Side-chain replacements in a minibinder against a SWIM zinc finger protein

The target was a SWIM zinc finger family protein from Methanogenium.

Target sequence: MGERDAEEVIAEVCRLYGEKGEKAVRAARNGHVIQYHDFCVVIGTTDTYVVDEGFCTCGDFMYRESQCWHILAFRTAKALGMIVQRDEWYMDLL

Starting binder sequence: NIVAALQIYLEEDPSVGLELYYKVAKELTSMERTKEFLDKFFEKYEKYKKEVKNPAERRWRIRKLGILLIMILSPIIEAIKRRANQ

The two are predicted to dock like this:
Amino acid sequence: MGERDAEEVIAEVCRLYGEKGEKAVRAARNGHVIQYHDFCVVIGTTDTYVVDEGFCTCGDFMYRESQCWHILAFRTAKALGMIVQRDEWYMDLL
Amino acid sequence: NIVAALQIYLEEDPSVGLELYYKVAKELTSMERTKEFLDKFFEKYEKYKKEVKNPAERRWRIRKLGILLIMILSPIIEAIKRRANQ
């Protein structure tokens, strides 16, 4: 993905989602979306959450079943190619 | 409570504990995406169980997966409580 294409994705995410989008972009750029062998996670403010395209273990998602900023971060990082890869199992870190 | 009981099963027989825990979590939630994740989780569990050949390592890893499922149960219970208060 070219640098202009990445900036266009970032601008659109922030335009569509406002503050949620800004959080998501920041998490993606800071390497806070991490793919392990077994699970993908997002490092949040107080906790780390297991995520995929349409699911998150956070309380907001569980209550609303709607896109929390962690899911948006996963989708944004995926689109930007910024998901950090780890050659280990997340379950081993628990 | 139900979480404590499931943890006991998980320590005594990790596969039985995890499978019982999966069933309980599926019954507690009415949320479709949560059910879909639990199904995908269970499919990963079965693949992982098959791929780890060393019995001691397999038992250890299944226990760790069970701990993760237990961590998910608390948000499910909280979501149910919040809806009951509406």

Every structure and every change in binding described here came from computation, not from measurement.

The first design combined W60→R/P75→L/A79→W in the binder's fourth helix. W60 had grazed target D92, while P75 and A79 lay against target M62. Predicted binding was stronger than for the start, and this became the baseline. L75 met target T57, W79 spread over target G59, M62 and Y63, and R60 found no lasting partner. The larger nonpolar side chains may have outweighed contacts lost by binder I72, I76 and R82, but no replacement was tested alone.

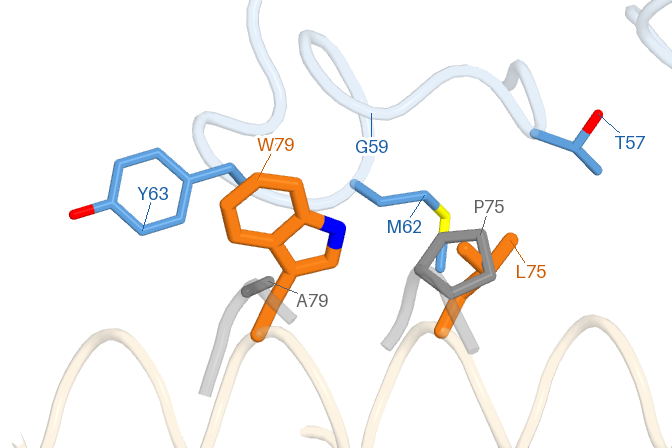
A79→W and P75→L near target T57, G59, M62 and Y63, with old side chains gray, new ones orange and target residues blue. In every panel, a dashed line is a polar contact in that particular model; the text follows the consensus of the predictions, so the two can differ.

T34→I/Y48→R altered the third helix, where T34 touched target F55 and made a backbone hydrogen bond to target E65, and Y48 rested on target W89 and M91. The design underperformed badly in silico and was dropped. It had no reliable bound arrangement, so the damage could not be traced to particular contacts.

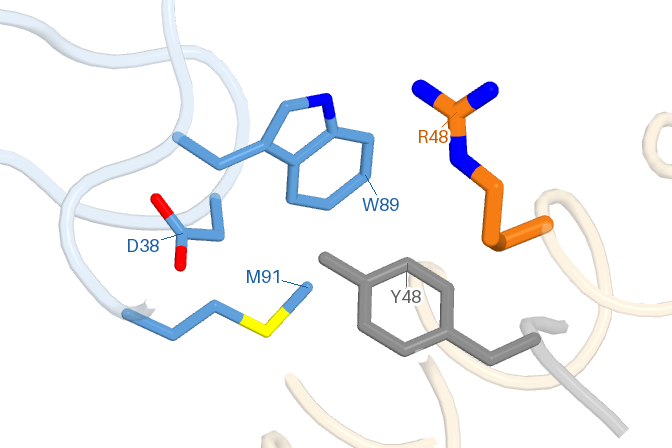
Y48→R beside target D38, W89 and M91.

In Y48→I/R61→P/W79→A, the first two replacements removed side chains lying on target W89 and M91, and the third took the tryptophan off target G59, M62 and Y63. The calculation favored this design, making it the baseline. I48 had no stable contact, P61 only brushed M91, and A79 kept M62, while binder R82 and Q86 settled against Y63. These contacts did not readily explain the gain, though they showed that the tryptophan was dispensable.

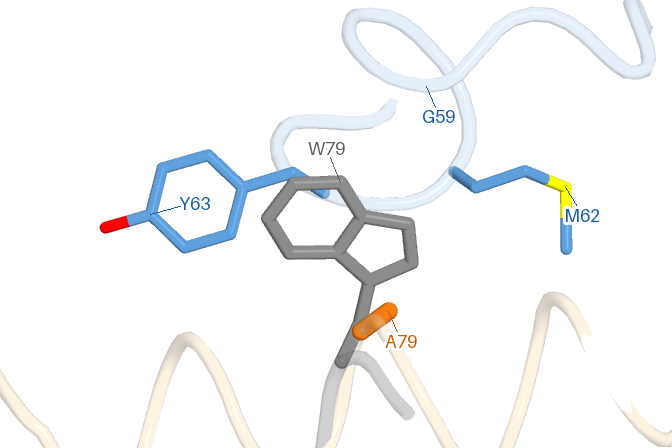
W79→A with target G59, M62 and Y63.

F37→G removed a third-helix ring that sat among target F39, V50 and F55. Predicted binding was far weaker, with no dependable placement of the binder, and F37 stayed. Glycine probably left this hydrophobic patch uncovered, and its flexibility may also have loosened the helix.

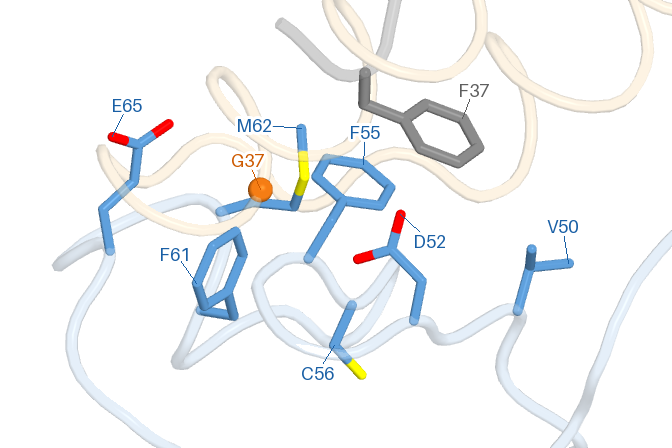
F37→G overlaid on the baseline's pose, near target V50, D52 and F55.

Y9→L/F41→I changed a first-helix residue with no persistent target contact and a third-helix ring that leaned on target F39. The pair outperformed the baseline in silico and was carried forward. I41 only skimmed F39, but binder R60 gained a salt bridge to target D92, and binder K64 a hydrogen bond to the backbone of target L94. Some packing was lost elsewhere, so a small shift of the binder may have traded it for these polar contacts.

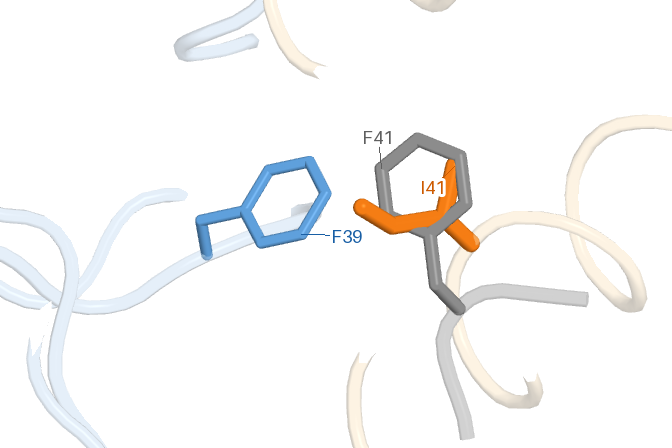
F41→I next to target F39.

Next came F37→L/R82→L/Q86→L. F37 occupied its hydrophobic patch, R82 touched target Y63 near the like charge of target R64, and Q86 hydrogen-bonded to Y63. The calculation strongly disfavored the design, and the baseline stood. No trustworthy complex emerged. Leucine may have been a poor substitute for the broad, flat ring, although the other replacements could also have been responsible.

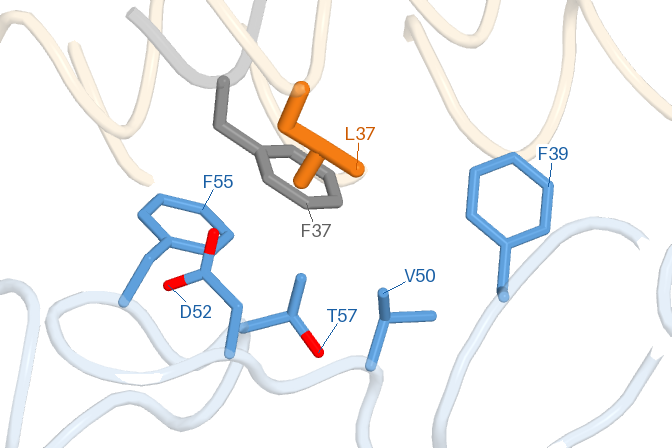
F37→L among target F39, V50, D52 and F55.

M31→R/F37→D/I67→L changed that ring along with loop residue M31, which lay on target E65, and I67, which grazed target L94. This design was predicted to bind far more weakly and was set aside. Its position on the target was uncertain. Burying aspartate in a nonpolar patch beside the negative target D52 would plausibly be costly, but that effect was not isolated.

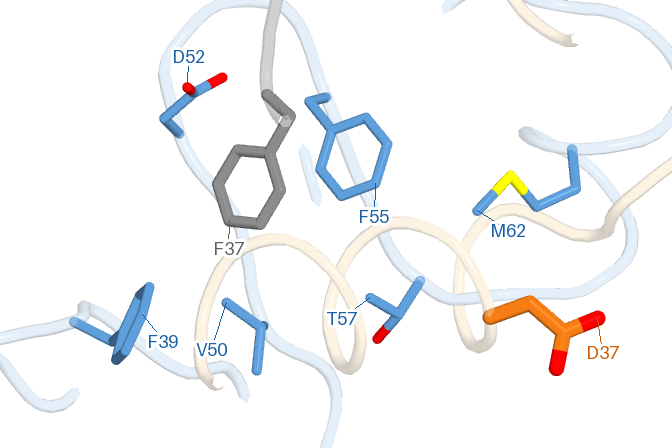
F37→D overlaid on the baseline's pose, with target F39, V50, D52 and F55.

K64→I replaced a fourth-helix lysine that lay along target M91 and L94 and hydrogen-bonded to the L94 backbone. Predicted binding became much weaker, so the lysine remained. I64 kept only the M91 contact. A short, branched hydrocarbon can neither reach as far nor donate a side-chain hydrogen bond, which likely accounted for the loss.

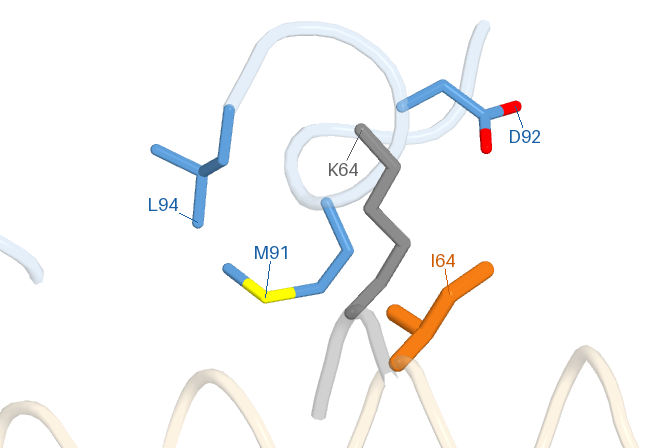
K64→I near target M91, D92 and L94.

E32→H changed the start of the third helix, where E32 made a backbone hydrogen bond to target E65. The calculation found little difference, and the baseline kept E32. Histidine made the same bond, as might be expected of a contact that used the main chain.

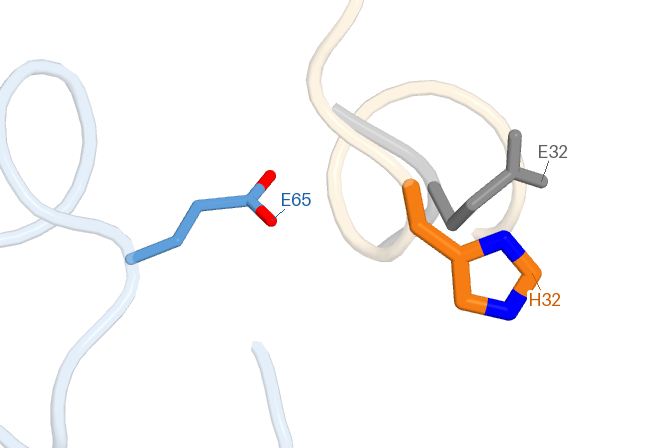
E32→H beside target E65.

L65→F/L75→T exchanged fourth-helix leucines, the former touching target F39 and M91, the latter target T57 and M62. The design underperformed by a wide margin in silico and was discarded. F65 retained only M91 and T75 only M62, while binder E32 and R33 lost their hold on target E65. Extra bulk at one site and less nonpolar surface at the other may have shifted the whole binder.

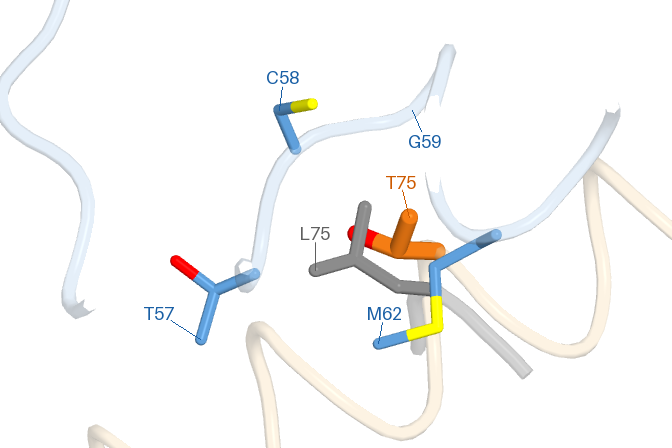
L75→T with target T57, C58, G59 and M62.

P61→R restored the starting residue where proline had made glancing contact with target M91. The result was predicted to bind more tightly and became the baseline. R61 lay against target W89 and M91. Its long side chain probably covered them better, and removing a proline, which lacks the backbone NH for helical hydrogen bonding, may have steadied the helix.

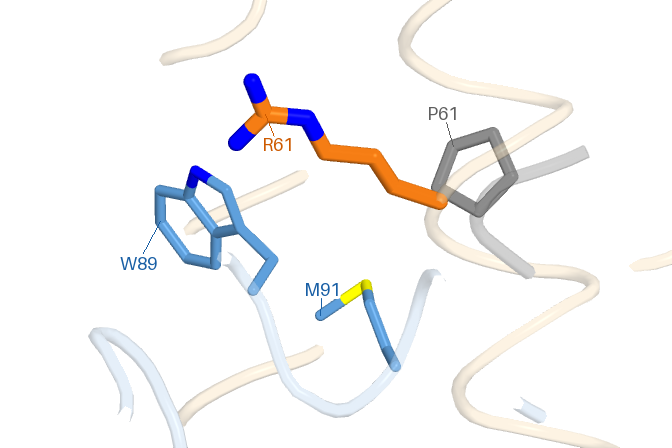
P61→R near target W89 and M91.

I48→G/K64→R replaced an isoleucine that brushed target M91 and the lysine that touched M91 and bonded to the target L94 backbone. Predicted binding was weaker, and neither replacement was kept. R64 preserved the lysine's contacts, whereas G48 had no steady partner. Glycine may have destabilized the third helix, though a cost from arginine could not be excluded.

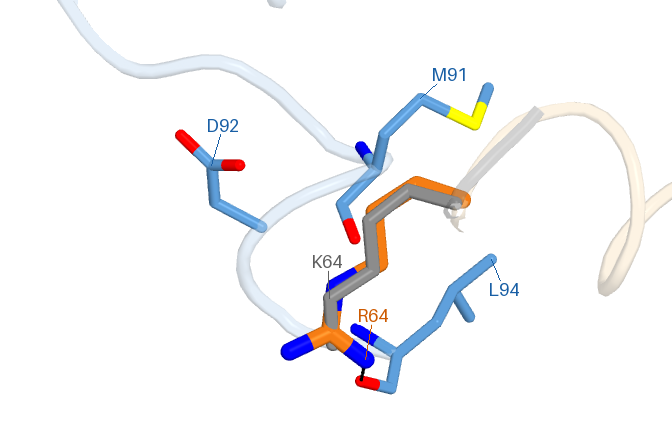
K64→R with target M91, D92 and L94.

Y21→T/L68→A shortened a second-helix residue with no stable target contact and a fourth-helix leucine resting on target F39. Favored by the calculation, it became the baseline. A68 touched both F39 and target M91, binder I67 gained packing against M91, and binder K64 bonded to the M91 backbone. Binder R61 left M91 and formed a salt bridge with target D92. The smaller alanine may have let the helix sit closer, although T21 could have contributed indirectly.

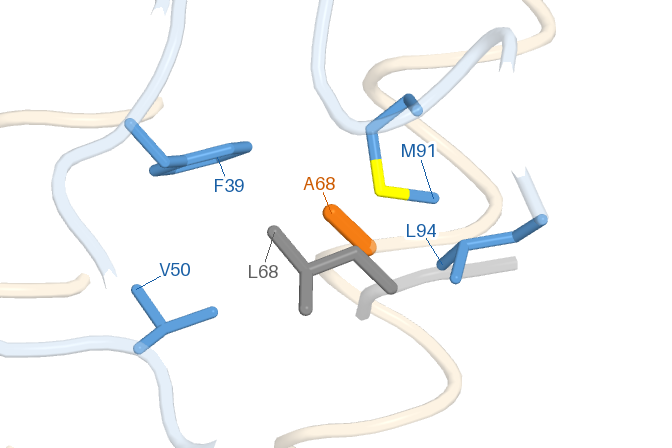
L68→A among target F39, V50, M91 and L94.

R33→D/A68→E/Q86→I spanned the interface. R33 lay on target F61 and E65, with a backbone hydrogen bond to the latter, A68 faced target F39 and M91, and Q86 touched target Y63. Predicted binding was far weaker, leaving the baseline in place. No convincing bound structure was obtained. D33 might have repelled E65, and E68 would have pushed a charge into a snug nonpolar site.

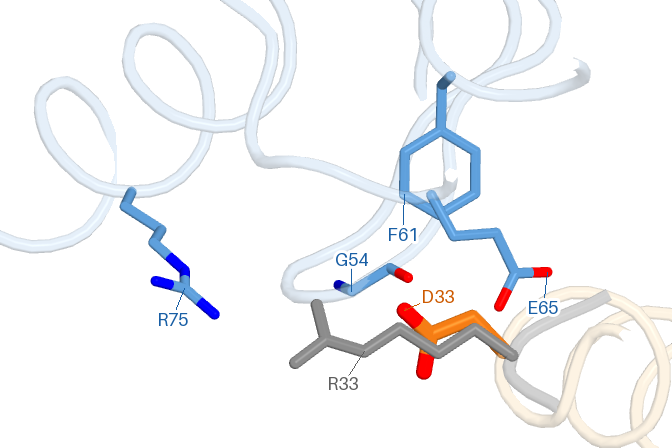
R33→D overlaid on the baseline's pose, near target G54, F61 and E65.

Y45→F/R83→K made conservative changes to a tyrosine without a regular target partner and an arginine that touched target Y63 and hydrogen-bonded to the backbone of target M62 and Y63. The design roughly tied with the baseline in silico and was not adopted. F45 likewise had no partner, and K83 kept the packing without the hydrogen bonds, suggesting that those bonds added little.

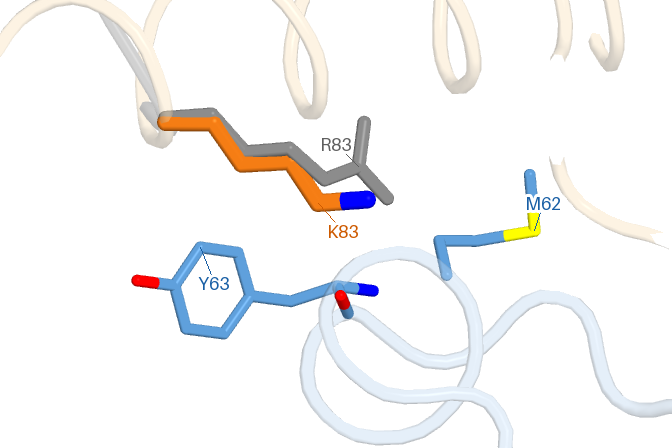
R83→K beside target M62 and Y63.

K64→Y/M71→K/R83→F ran along the fourth helix, where K64 bonded to the target M91 backbone, M71 rested on target L94, and R83 engaged target M62 and Y63. It was heavily disfavored by the calculation and went no further. Y64 touched target M91 and D92 without the hydrogen bond, while K71 and F83 only grazed L94 and Y63, respectively. Losing that bond echoed K64→I, though poorer packing may have added to the cost.

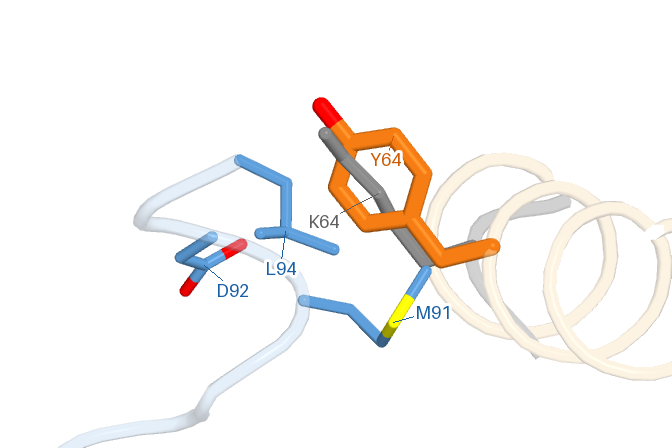
K64→Y near target M91, D92 and L94.

R33→Y/R82→V replaced one arginine lying on target F61 and E65 and another on target Y63. The design was predicted to bind more weakly and was not retained. V82 still touched Y63, but Y33 contacted only target G54, and binder T34 lost its hydrogen bonds to E65. Disruption around E65 seemed the likelier cause.

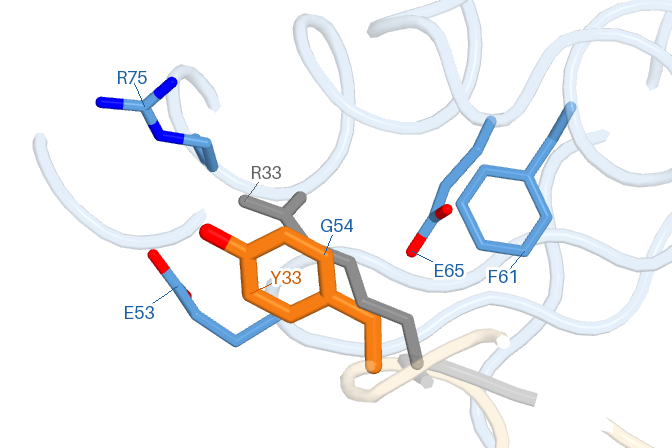
R33→Y with target G54, F61 and E65.

The best design overall was the baseline established by Y21→T/L68→A. It differed from the start by Y9→L/Y21→T/F41→I/Y48→I/W60→R/L68→A/P75→L, and had much stronger predicted binding and a confidently modelled interface.

Final binder sequence: NIVAALQILLEEDPSVGLELTYKVAKELTSMERTKEFLDKIFEKYEKIKKEVKNPAERRRRIRKLGIALIMILSLIIEAIKRRANQ

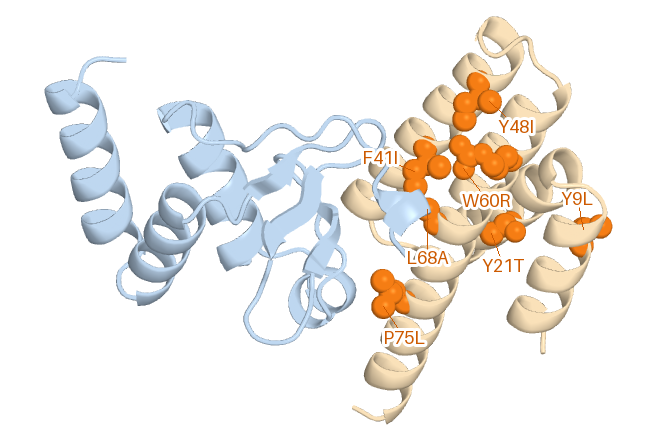
The whole final complex, with the target pale blue, the binder pale orange and side chains that differ from the start as orange spheres.

Taken together, the predictions most clearly favored phenylalanine at binder position 37, covering target F39, V50 and F55, lysine at 64, hydrogen-bonding to the target backbone at M91 or L94, and arginine over proline at 61, beside target W89 and D92. With less certainty, because the replacements came in groups, they favored arginine at 33 against target F61 and E65, arginine at 60 near target D92, a small nonpolar residue at 68, and leucines at 65 and 75. Binder positions 32, 45 and 83 tolerated the replacements tried, and 79 did not need a large ring. The calculations argued against shrinking the side chain at 37 or losing the hydrogen bond at 64, and more tentatively against glycine in the third helix, acidic residues at 33, 37 or 68, and changes that pulled the start of that helix away from target E65.